# Shaping a nanobody against a VapC family toxin

The target is a Corynebacterium toxin of the VapC family, part of a type II toxin-antitoxin system. Its binding site combines helices, a strand around positions 68 to 70, and loops that include the N-terminus. The binder is a 113-residue nanobody.

Target sequence: MNSSGAVYVDTSALIPLAVSEVHSAWAKQVLDDKDLVSSVIGKVELARVPKRTEEFGAQILGLAAKLSLVGLNSEVVEFAGAIPGFLKALDAIHLGTWLLLRSREFHCDFVTADRQLARAATTVGATVIHPFGSEL

Starting nanobody: DVQLQASGGGSVQAGGSLRLSCVASQNIESMLSIGWYRQVPGSQRERVALIRRGVIIIAGSVEGRFTISRDNAKNSIYLQMNNLKPEDSAVYYCRAIHGGDYWGQGTQVTVSS

This is the structural model for those sequences.
């Protein structure tokens, strides 16, 4: 059973909420009023974003605080390692975390602004929310 | 029906630690979800940490500072709260989902600077 309005998000879908960029309107629309679930690795990714100002740094910390986080464990590692095709390690951890949630009947859509990750998530059976339209 | 009894709240200075306990009247291994929520007056209850079908899910605002655990033999869950901040001050509630949606009585946590 999913919680009403929960989605899994990777970091590429979160950053547009903190900085104005091409996907910001999309991110606001699709993530509005949702419970945001992600991996603890997303905190590392957010911490590694260059912080031009203290205000931007505070916005990034605020995003991290709003997430519901799933830890990295051996099950996630097994799922991540089994994903077909090439993915960067952190993307594989995100999709592996979503696969763990699905295996435990926590059903949620997968939200990403990363084209390669969106394709991989589709291939493993996720309903994917992405900003690429038919160009995926 | 599930009865839940939360305890362990109190007053502590910022940087301190507290450990909350919640005892369930039934076997917690069979529950869909069991965990901790908190509420500041005037706000909605917010999720802090829960165990759902063996997966631990924890709020980003407390990740790295709070740890949820369970002891199935005692039908209990715990919330270890370290490096407490004034913004952690709230009434903490235990919640279980097991055919229905059950809430315990709250336990007050007050963190002073």
């Amino acid at each position: 059973m999913n919680s009403s309005g929960a989605v899994y998000v990777d970091t590429s879908a979160l950053i547009p909420l903190a900085v104005s960029e091409v996907h910001s309107a999309w991110a606001k629309q699709v993530l509005d009023d949702k419970d945001l679930v992600s991996s603890v690795i997303g905190k590392v990714e957010l911490a590694r974003v260059p912080k031009r100002t203290e205000e931007f740094g505070a916005q990034i910390l605020g995003l991290a605080a709003k997430l519901s986080l799933v830890g990295l464990n051996s099950e996630v590692v097994e799922f991540a390692g089994a994903i077909p095709g090439f993915l960067k390690a952190l993307d594989a951890i995100h999709l592996g975390t979503w696969l763990l949630l699905r295996s435990r009947e926590f059903h949620c859509d997968f939200v990403t602004a990363d084209r390669q990750l969106a394709r991989a998530a589709t291939t493993v059976g996720a309903t994917v929310i992405h900003p690429f339209g038919s160009e995926l | 029906d599930v009865q839940l009894q939360a305890s362990g709240g109190g007053s502590v200075q910022a940087g301190g630690s507290l450990r909350l306990s919640c005892v369930a009247s039934q076997n917690i291994e069979s529950m869909l979800s069991i965990g901790w929520y908190r509420q500041v007056p005037g706000s909605q209850r917010e999720r802090v940490a829960l165990i759902r079908r063996g997966v631990i899910i924890i709020a980003g605002s407390v990740e790295g500072r709070f740890t949820i655990s369970r002891d199935n033999a005692k039908n209990s869950i715990y919330l270890q709260m370290n490096n407490l901040k004034p913004e952690d001050s709230a009434v903490y509630y235990c919640r279980a989902i097991h055919g229905g949606d059950y809430w315990g009585q709250g336990t007050q946590v007050t963190v002073s600077s």

Residues are numbered sequentially along each chain, without an antibody numbering scheme. All structures and binding outcomes here come from computation, not measurement.

At the start, the binder's CDR2 residues R52, R53 and V55 meet the target around R104, E105 and F106. Binder I58, G60 and S61 form backbone hydrogen bonds with target L69, L67 and A65, respectively, and binder E63 forms a salt bridge with target K43. Each candidate is made from the best design so far, called the working design, and compared with it. Mutations always refer to the binder.

## CDR2 against the target's helix and strand

Problem: What does R53Y do to the predicted strength of the complex?

Solution: It weakens it greatly. In CDR2, the binder's R53 forms a salt bridge with target E105, lies against R104 and E105, and has a backbone hydrogen bond to R104. With tyrosine, no reliable binding arrangement emerges. A neutral ring cannot replace the charge pairing, which probably helps anchor the loop.

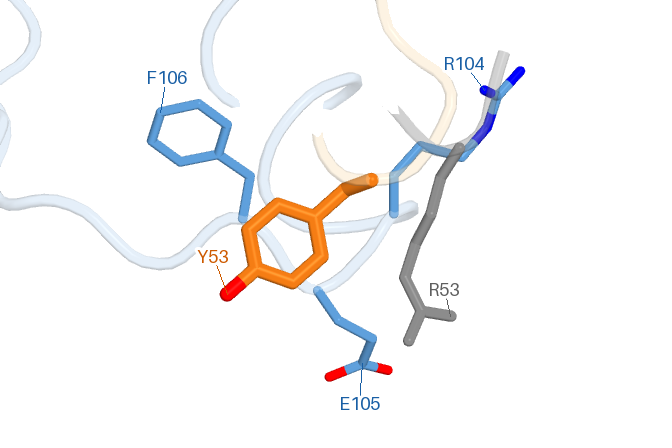
R53Y near target R104, E105 and F106, with the old side chain gray, the new one orange and target residues blue. Each close-up shows one of several predicted models, with close polar atoms joined by dashes; only those that persist from model to model count as bonds in the text.

Problem: Does the G54E candidate gain or lose predicted affinity for the target?

Solution: It loses a great deal. Either residue at this CDR2 position only grazes target R104, but the backbone hydrogen bond between binder S61 and target A65 disappears. Glycine allows backbone angles that other residues resist, so the loop may need it to hold its shape.

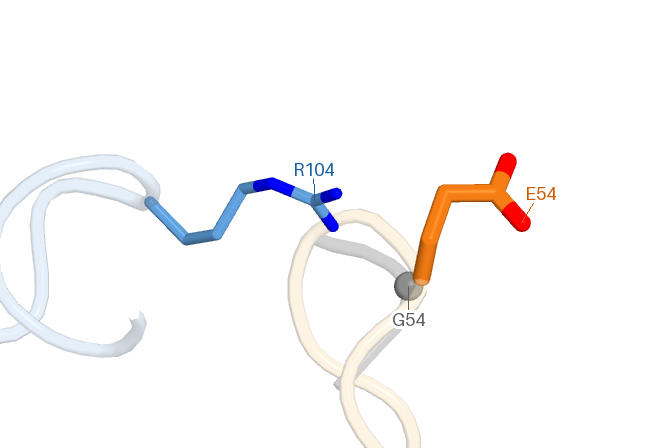
G54E beside target R104.

Problem: Is I58W likely to make the binder stickier toward the target?

Solution: No, likely far less sticky. Tryptophan keeps this CDR2 position's backbone bond to target L69 and adds packing against V40, L69 and G71. However, binder S61 stops packing against target A65, and binder E63 against V40. The large ring may gain its contacts by displacing the neighboring framework.

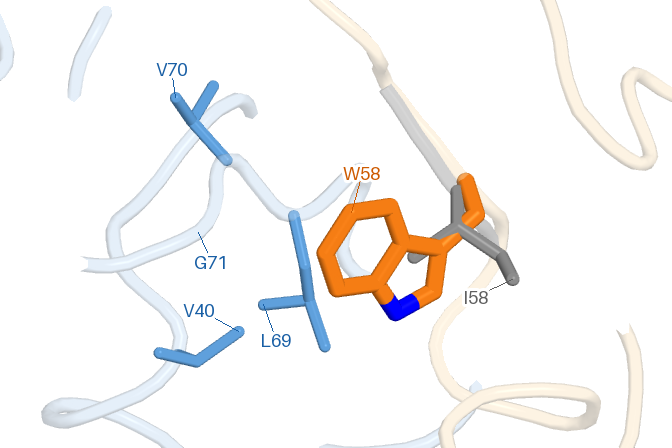
I58W with target V40, L69, V70 and G71.

Problem: How would R53E with I57A change the binder's predicted engagement with the target?

Solution: They weaken it sharply, leaving no trustworthy model of the complex. Glutamate puts a negative charge where R53 pairs with the negative target E105. Alanine removes most of the CDR2 side chain that rests on target S68 and F106. Either could contribute.

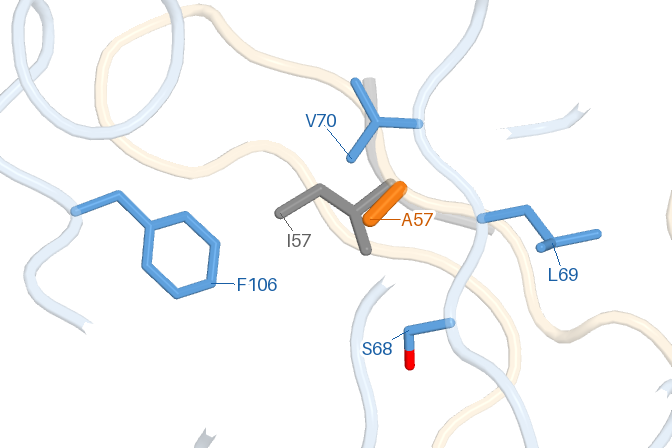
I57A with target S68, L69, V70 and F106.

Problem: What do V55I and I58Y do to the modelled strength of the complex?

Solution: They strengthen it, and this candidate becomes the working design. Where binder V55 packs only against target R104, the longer isoleucine also reaches V70, L100 and L101. Y58 keeps the backbone bond to target L69, while binder S61 loses its packing on A65. Filling the hydrophobic patch is a plausible reason for the gain, though the two mutations are not separated.

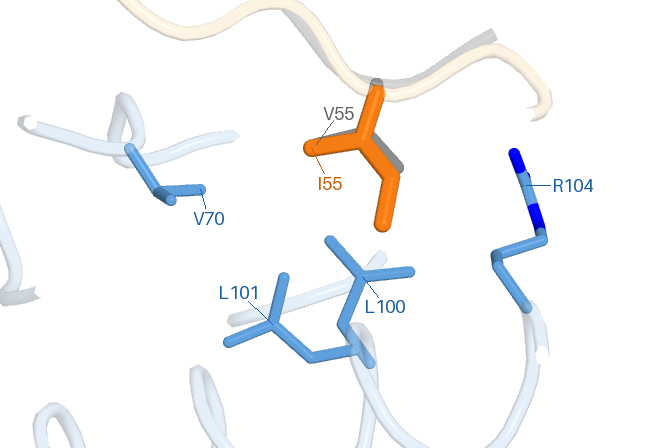
V55I with target V70, L100, L101 and R104.

Problem: Does a candidate carrying I55D and Y58F gain or lose computed affinity?

Solution: It loses heavily, and no dependable complex is predicted. Aspartate replaces the isoleucine nestled against target V70, L100 and L101, and burying a charge among such residues is costly. That seems a likelier cause than removing the hydroxyl of Y58, which holds target L69 through its backbone.

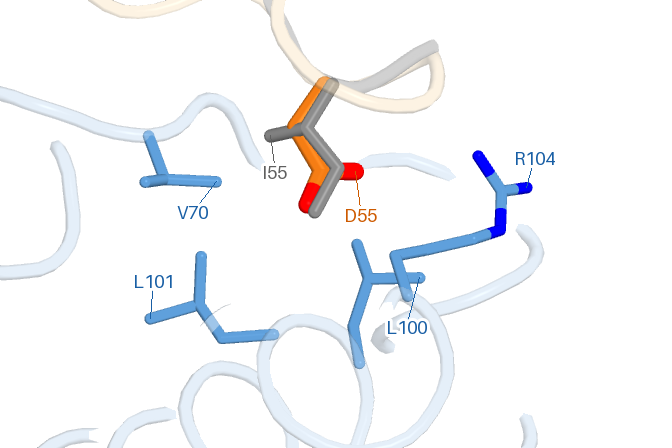
I55D, laid onto the earlier design's pose, with target V70, L100, L101 and R104.

## The CDR loops and the edges of the site

Problem: Is R52Y likely to make the binder stickier?

Solution: Yes, likely stickier, so it joins the working design. Like arginine, tyrosine at this CDR2 position packs against target F106, and here it adds a hydrogen bond to the backbone of E105. A rigid aromatic ring may suit the neighboring phenylalanine better than a flexible, charged chain.

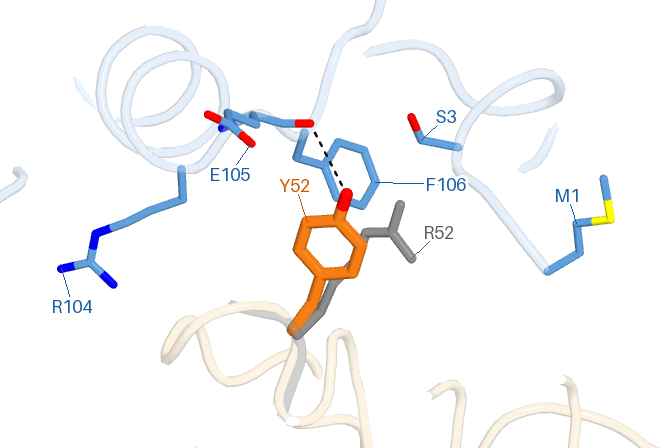
R52Y with target M1, S3, R104, E105 and F106.

Problem: How would I28V change predicted engagement?

Solution: It leaves engagement about unchanged and is not kept. Neither residue at this CDR1 position makes lasting contact with the target, so trimming one carbon has little to disturb.

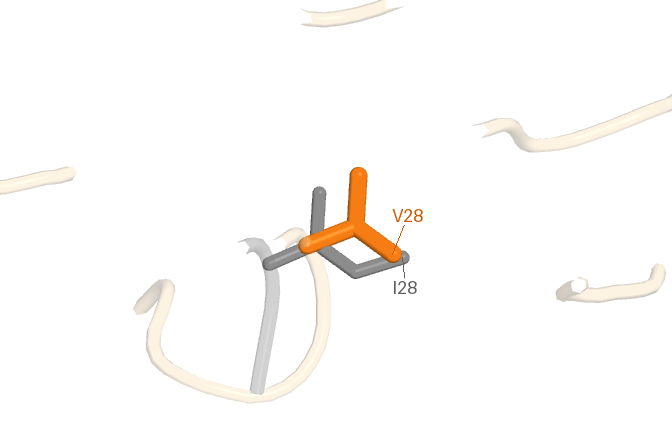
I28V, with no target residue close enough to draw.

Problem: What do A59Y and I97R do to the predicted strength of the complex?

Solution: They weaken it. In CDR2, A59 only brushes target L67, whereas tyrosine lies against K66. In CDR3, position 97 hardly reaches target M1 with either side chain. These contacts do not explain the loss or show which mutation causes it.

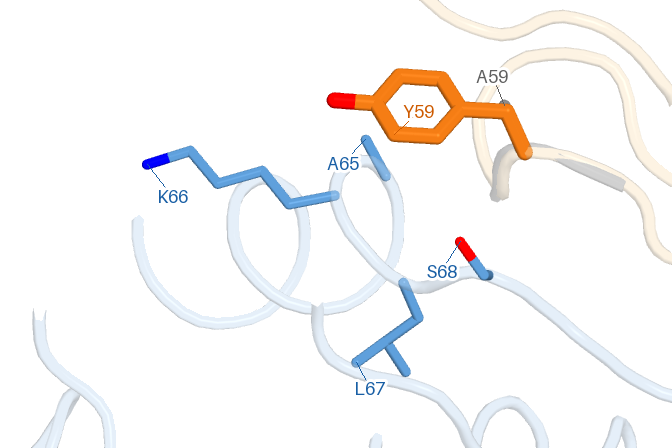
A59Y with target A65, K66, L67 and S68.

## The strand pairing and its CDR2 neighbors

Problem: Does the Y58K candidate gain or lose modelled affinity?

Solution: Neither; it is about unchanged, and Y58 stays. Lysine makes the same backbone hydrogen bond with target L69. Swapping a ring for a charged chain has so little effect that this position appears to work mainly through its backbone, although tryptophan shows that not everything fits.

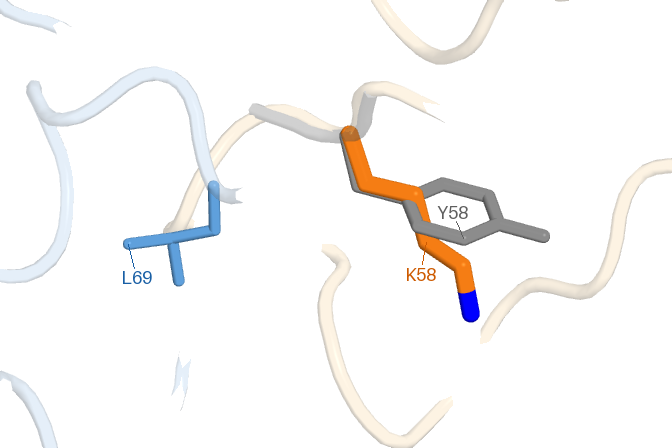
Y58K beside target L69.

Problem: Are R53Y and I55T together likely to make the binder stickier?

Solution: No, likely much less sticky, with no credible bound arrangement. Tyrosine removes the charge that pairs with target E105, and threonine puts a smaller, polar group against V70, L100 and L101. R53Y alone is very damaging in the starting design, so this candidate says little about threonine.

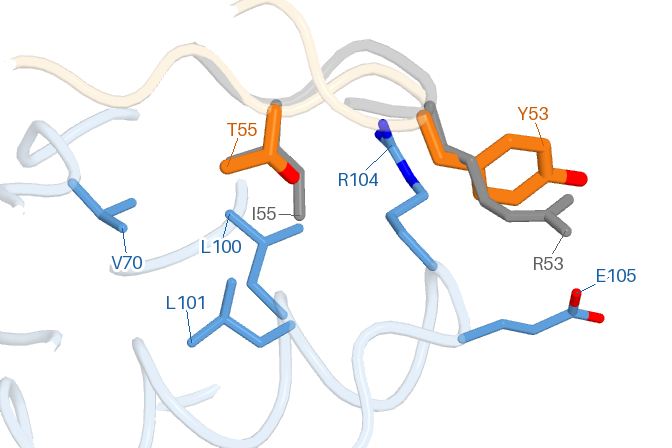
R53Y and I55T, laid onto the earlier design's pose, with target V70, L100, L101, R104 and E105.

Problem: How would I56F with Y58E change computed engagement?

Solution: They weaken it greatly. CDR2 position 56 still only skims target L69, V70 and G71, and E58 retains the backbone bond to L69. The losses lie elsewhere: binder R53 gives up its salt bridge with target E105, I55 its packing on V70, and E63 its packing on V40. The added bulk or the new charge may shift the whole loop.

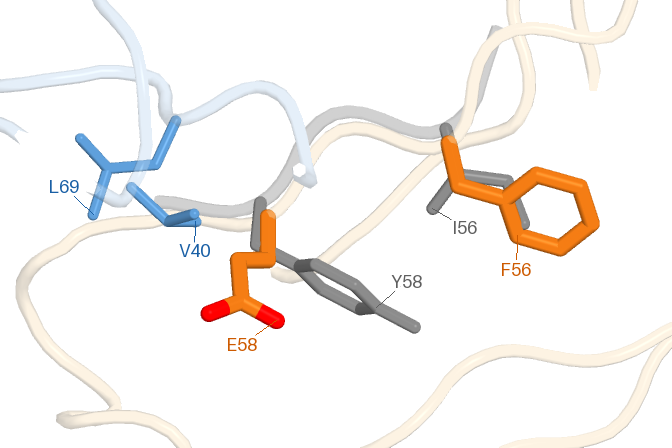
I56F and Y58E with target V40 and L69.

Problem: What do L32K and I56P do to the expected strength of the complex?

Solution: They strengthen it, and both enter the working design. In CDR1, L32 has no persistent target contact, while lysine just reaches target N2. P56, like isoleucine, only skims target L69, V70 and G71, but binder G60 gains a backbone hydrogen bond with A65. Proline may stiffen CDR2 in a helpful shape, though neither mutation is tested alone.

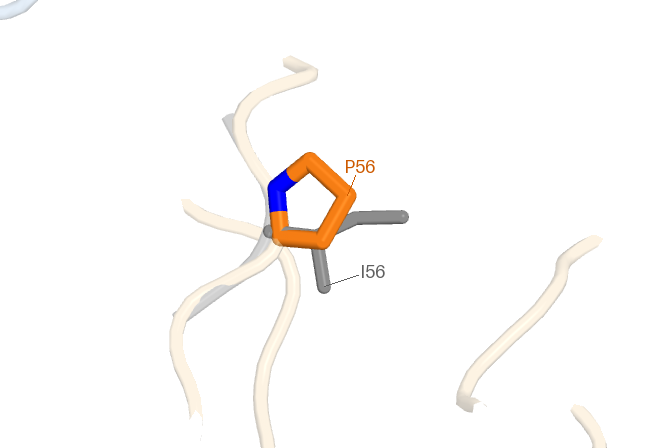
I56P, with no target residue near enough to be shown.

Problem: Does the candidate with I57V and Y58I gain or lose predicted affinity?

Solution: Neither; it is about the same, and the working design stands. V57 keeps isoleucine's packing on target S68 and also meets M1, while I58 preserves the backbone bond to L69. Binder G60 loses its bond to target A65. These hydrophobic replacements seem tolerated as a pair.

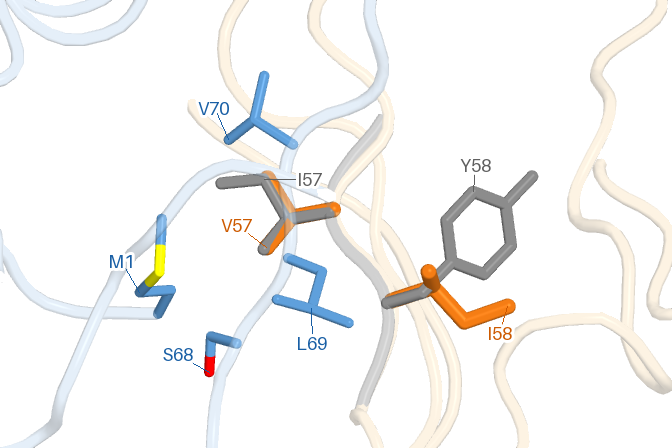
I57V and Y58I with target M1, S68, L69 and V70.

## The surface around target R104

Problem: Are Y52R and Y58I likely to make the binder stickier?

Solution: No, likely less sticky. R52 keeps the packing on target F106 and the hydrogen bond to the E105 backbone, but lacks the contact Y52 now has with M1. I58 still bonds to target L69. Binder I57 gains packing on F106, and G60 loses its bond to A65. Since Y58I is tolerated in the previous candidate, position 52 is the likelier cause, and tyrosine's advantage appears to go beyond its hydrogen bond.

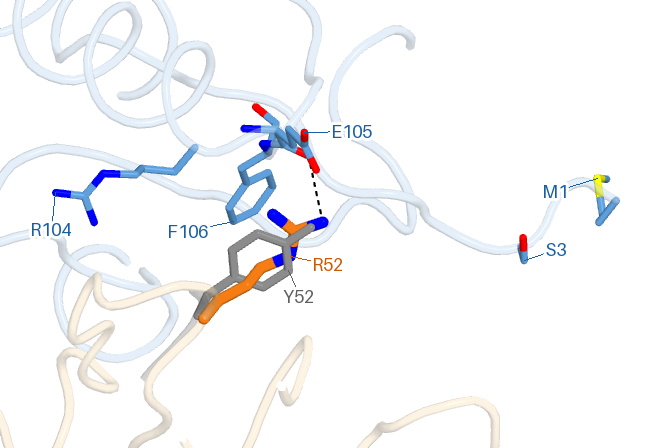
Y52R with target M1, S3, R104, E105 and F106.

Problem: How would I55T with Y58R change modelled engagement?

Solution: They weaken it severely. T55 forms a hydrogen bond to target R104 but gives up isoleucine's packing against V70, L100, L101 and R104. R58 keeps the backbone bond to target L69, while binder G60 loses its bond to A65. Because position 58 tolerates lysine, the vacated hydrophobic patch is the stronger suspect.

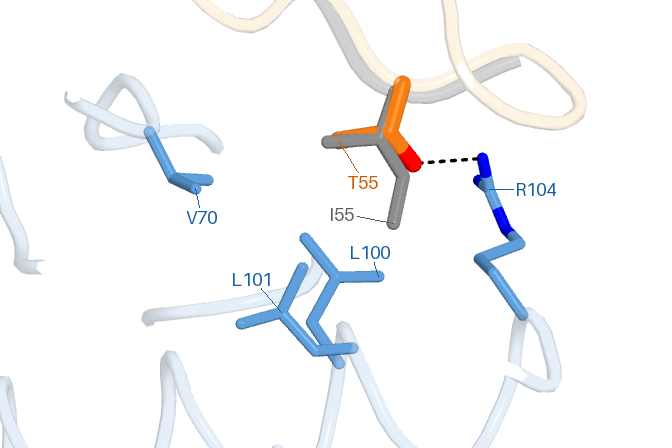
I55T with target V70, L100, L101 and R104.

Problem: What do I55V and I57T do to the computed strength of the complex?

Solution: They weaken it greatly. V55 still meets target L100 and R104 but no longer packs on V70 or L101. T57 leaves target S68 and only grazes L69 and V70, and the binder's framework residue R47 loses a salt bridge with target D35. Both mutations reduce nonpolar surface, so both may loosen the fit.

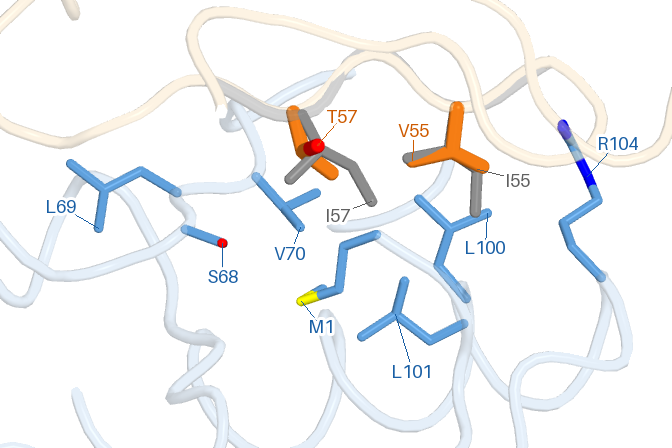
I55V and I57T with target M1, S68, L69, V70, L100, L101 and R104.

Problem: Does the candidate with R53K and I55M gain or lose predicted affinity?

Solution: It loses affinity and is not kept. K53 retains the salt bridge with target E105 and the backbone bond and packing with R104, but no longer packs on E105. M55 covers target V70, L100 and L101 but loses R104. Preserving charge and hydrophobicity may explain why the drop is less severe than with other replacements here, while the loss itself suggests that shape also matters.

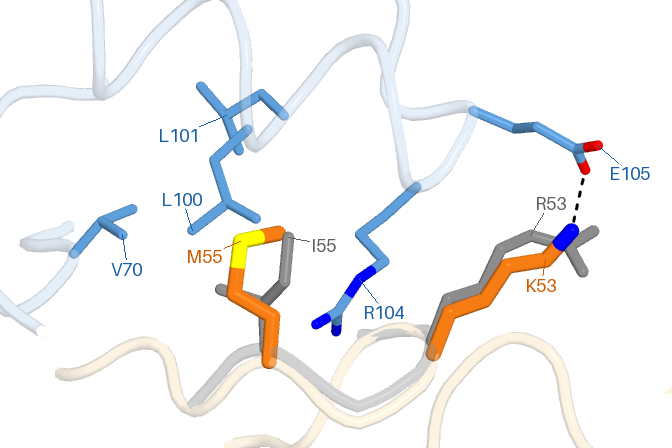
R53K and I55M with target V70, L100, L101, R104 and E105.

## What this target wants from a binder

The best design carries L32K, R52Y, V55I, I56P and I58Y. It is predicted to bind far better than the starting nanobody, with a confidently modelled interface.

Final sequence: DVQLQASGGGSVQAGGSLRLSCVASQNIESMKSIGWYRQVPGSQRERVALIYRGIPIYAGSVEGRFTISRDNAKNSIYLQMNNLKPEDSAVYYCRAIHGGDYWGQGTQVTVSS

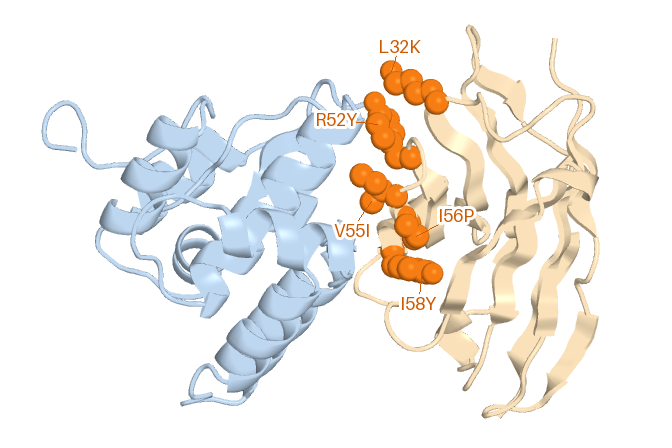
The whole final complex, with the target pale blue, the binder pale orange and side chains that differ from the start as orange spheres.

The predictions favor an interface carried by CDR2 and the adjoining framework. Binder position 53 does best with arginine, whose positive charge pairs with target E105. Position 55 favors isoleucine, a branched hydrophobic side chain long enough to span target V70, L100, L101 and R104. Position 52 prefers tyrosine against target M1 and F106, and position 57 suits isoleucine or valine against S68.

They also favor preserving the backbone bonds from binder positions 58, 60 and 61 to target L69, L67 and A65, along with the salt bridges from binder E63 to target K43 and from R47 to D35. Position 58 accepts tyrosine, lysine or isoleucine. Glycine at 54 and proline at 56 may help shape the loop, though proline's benefit is seen only together with K32.

The predictions argue against removing the positive charge at 53, or placing glutamate at 54 or tryptophan at 58. Candidates with polar or smaller side chains at 55, or alanine or threonine at 57, also fare poorly, though always alongside another mutation. An added contact is not enough if it comes at the expense of the packing and backbone bonds around it.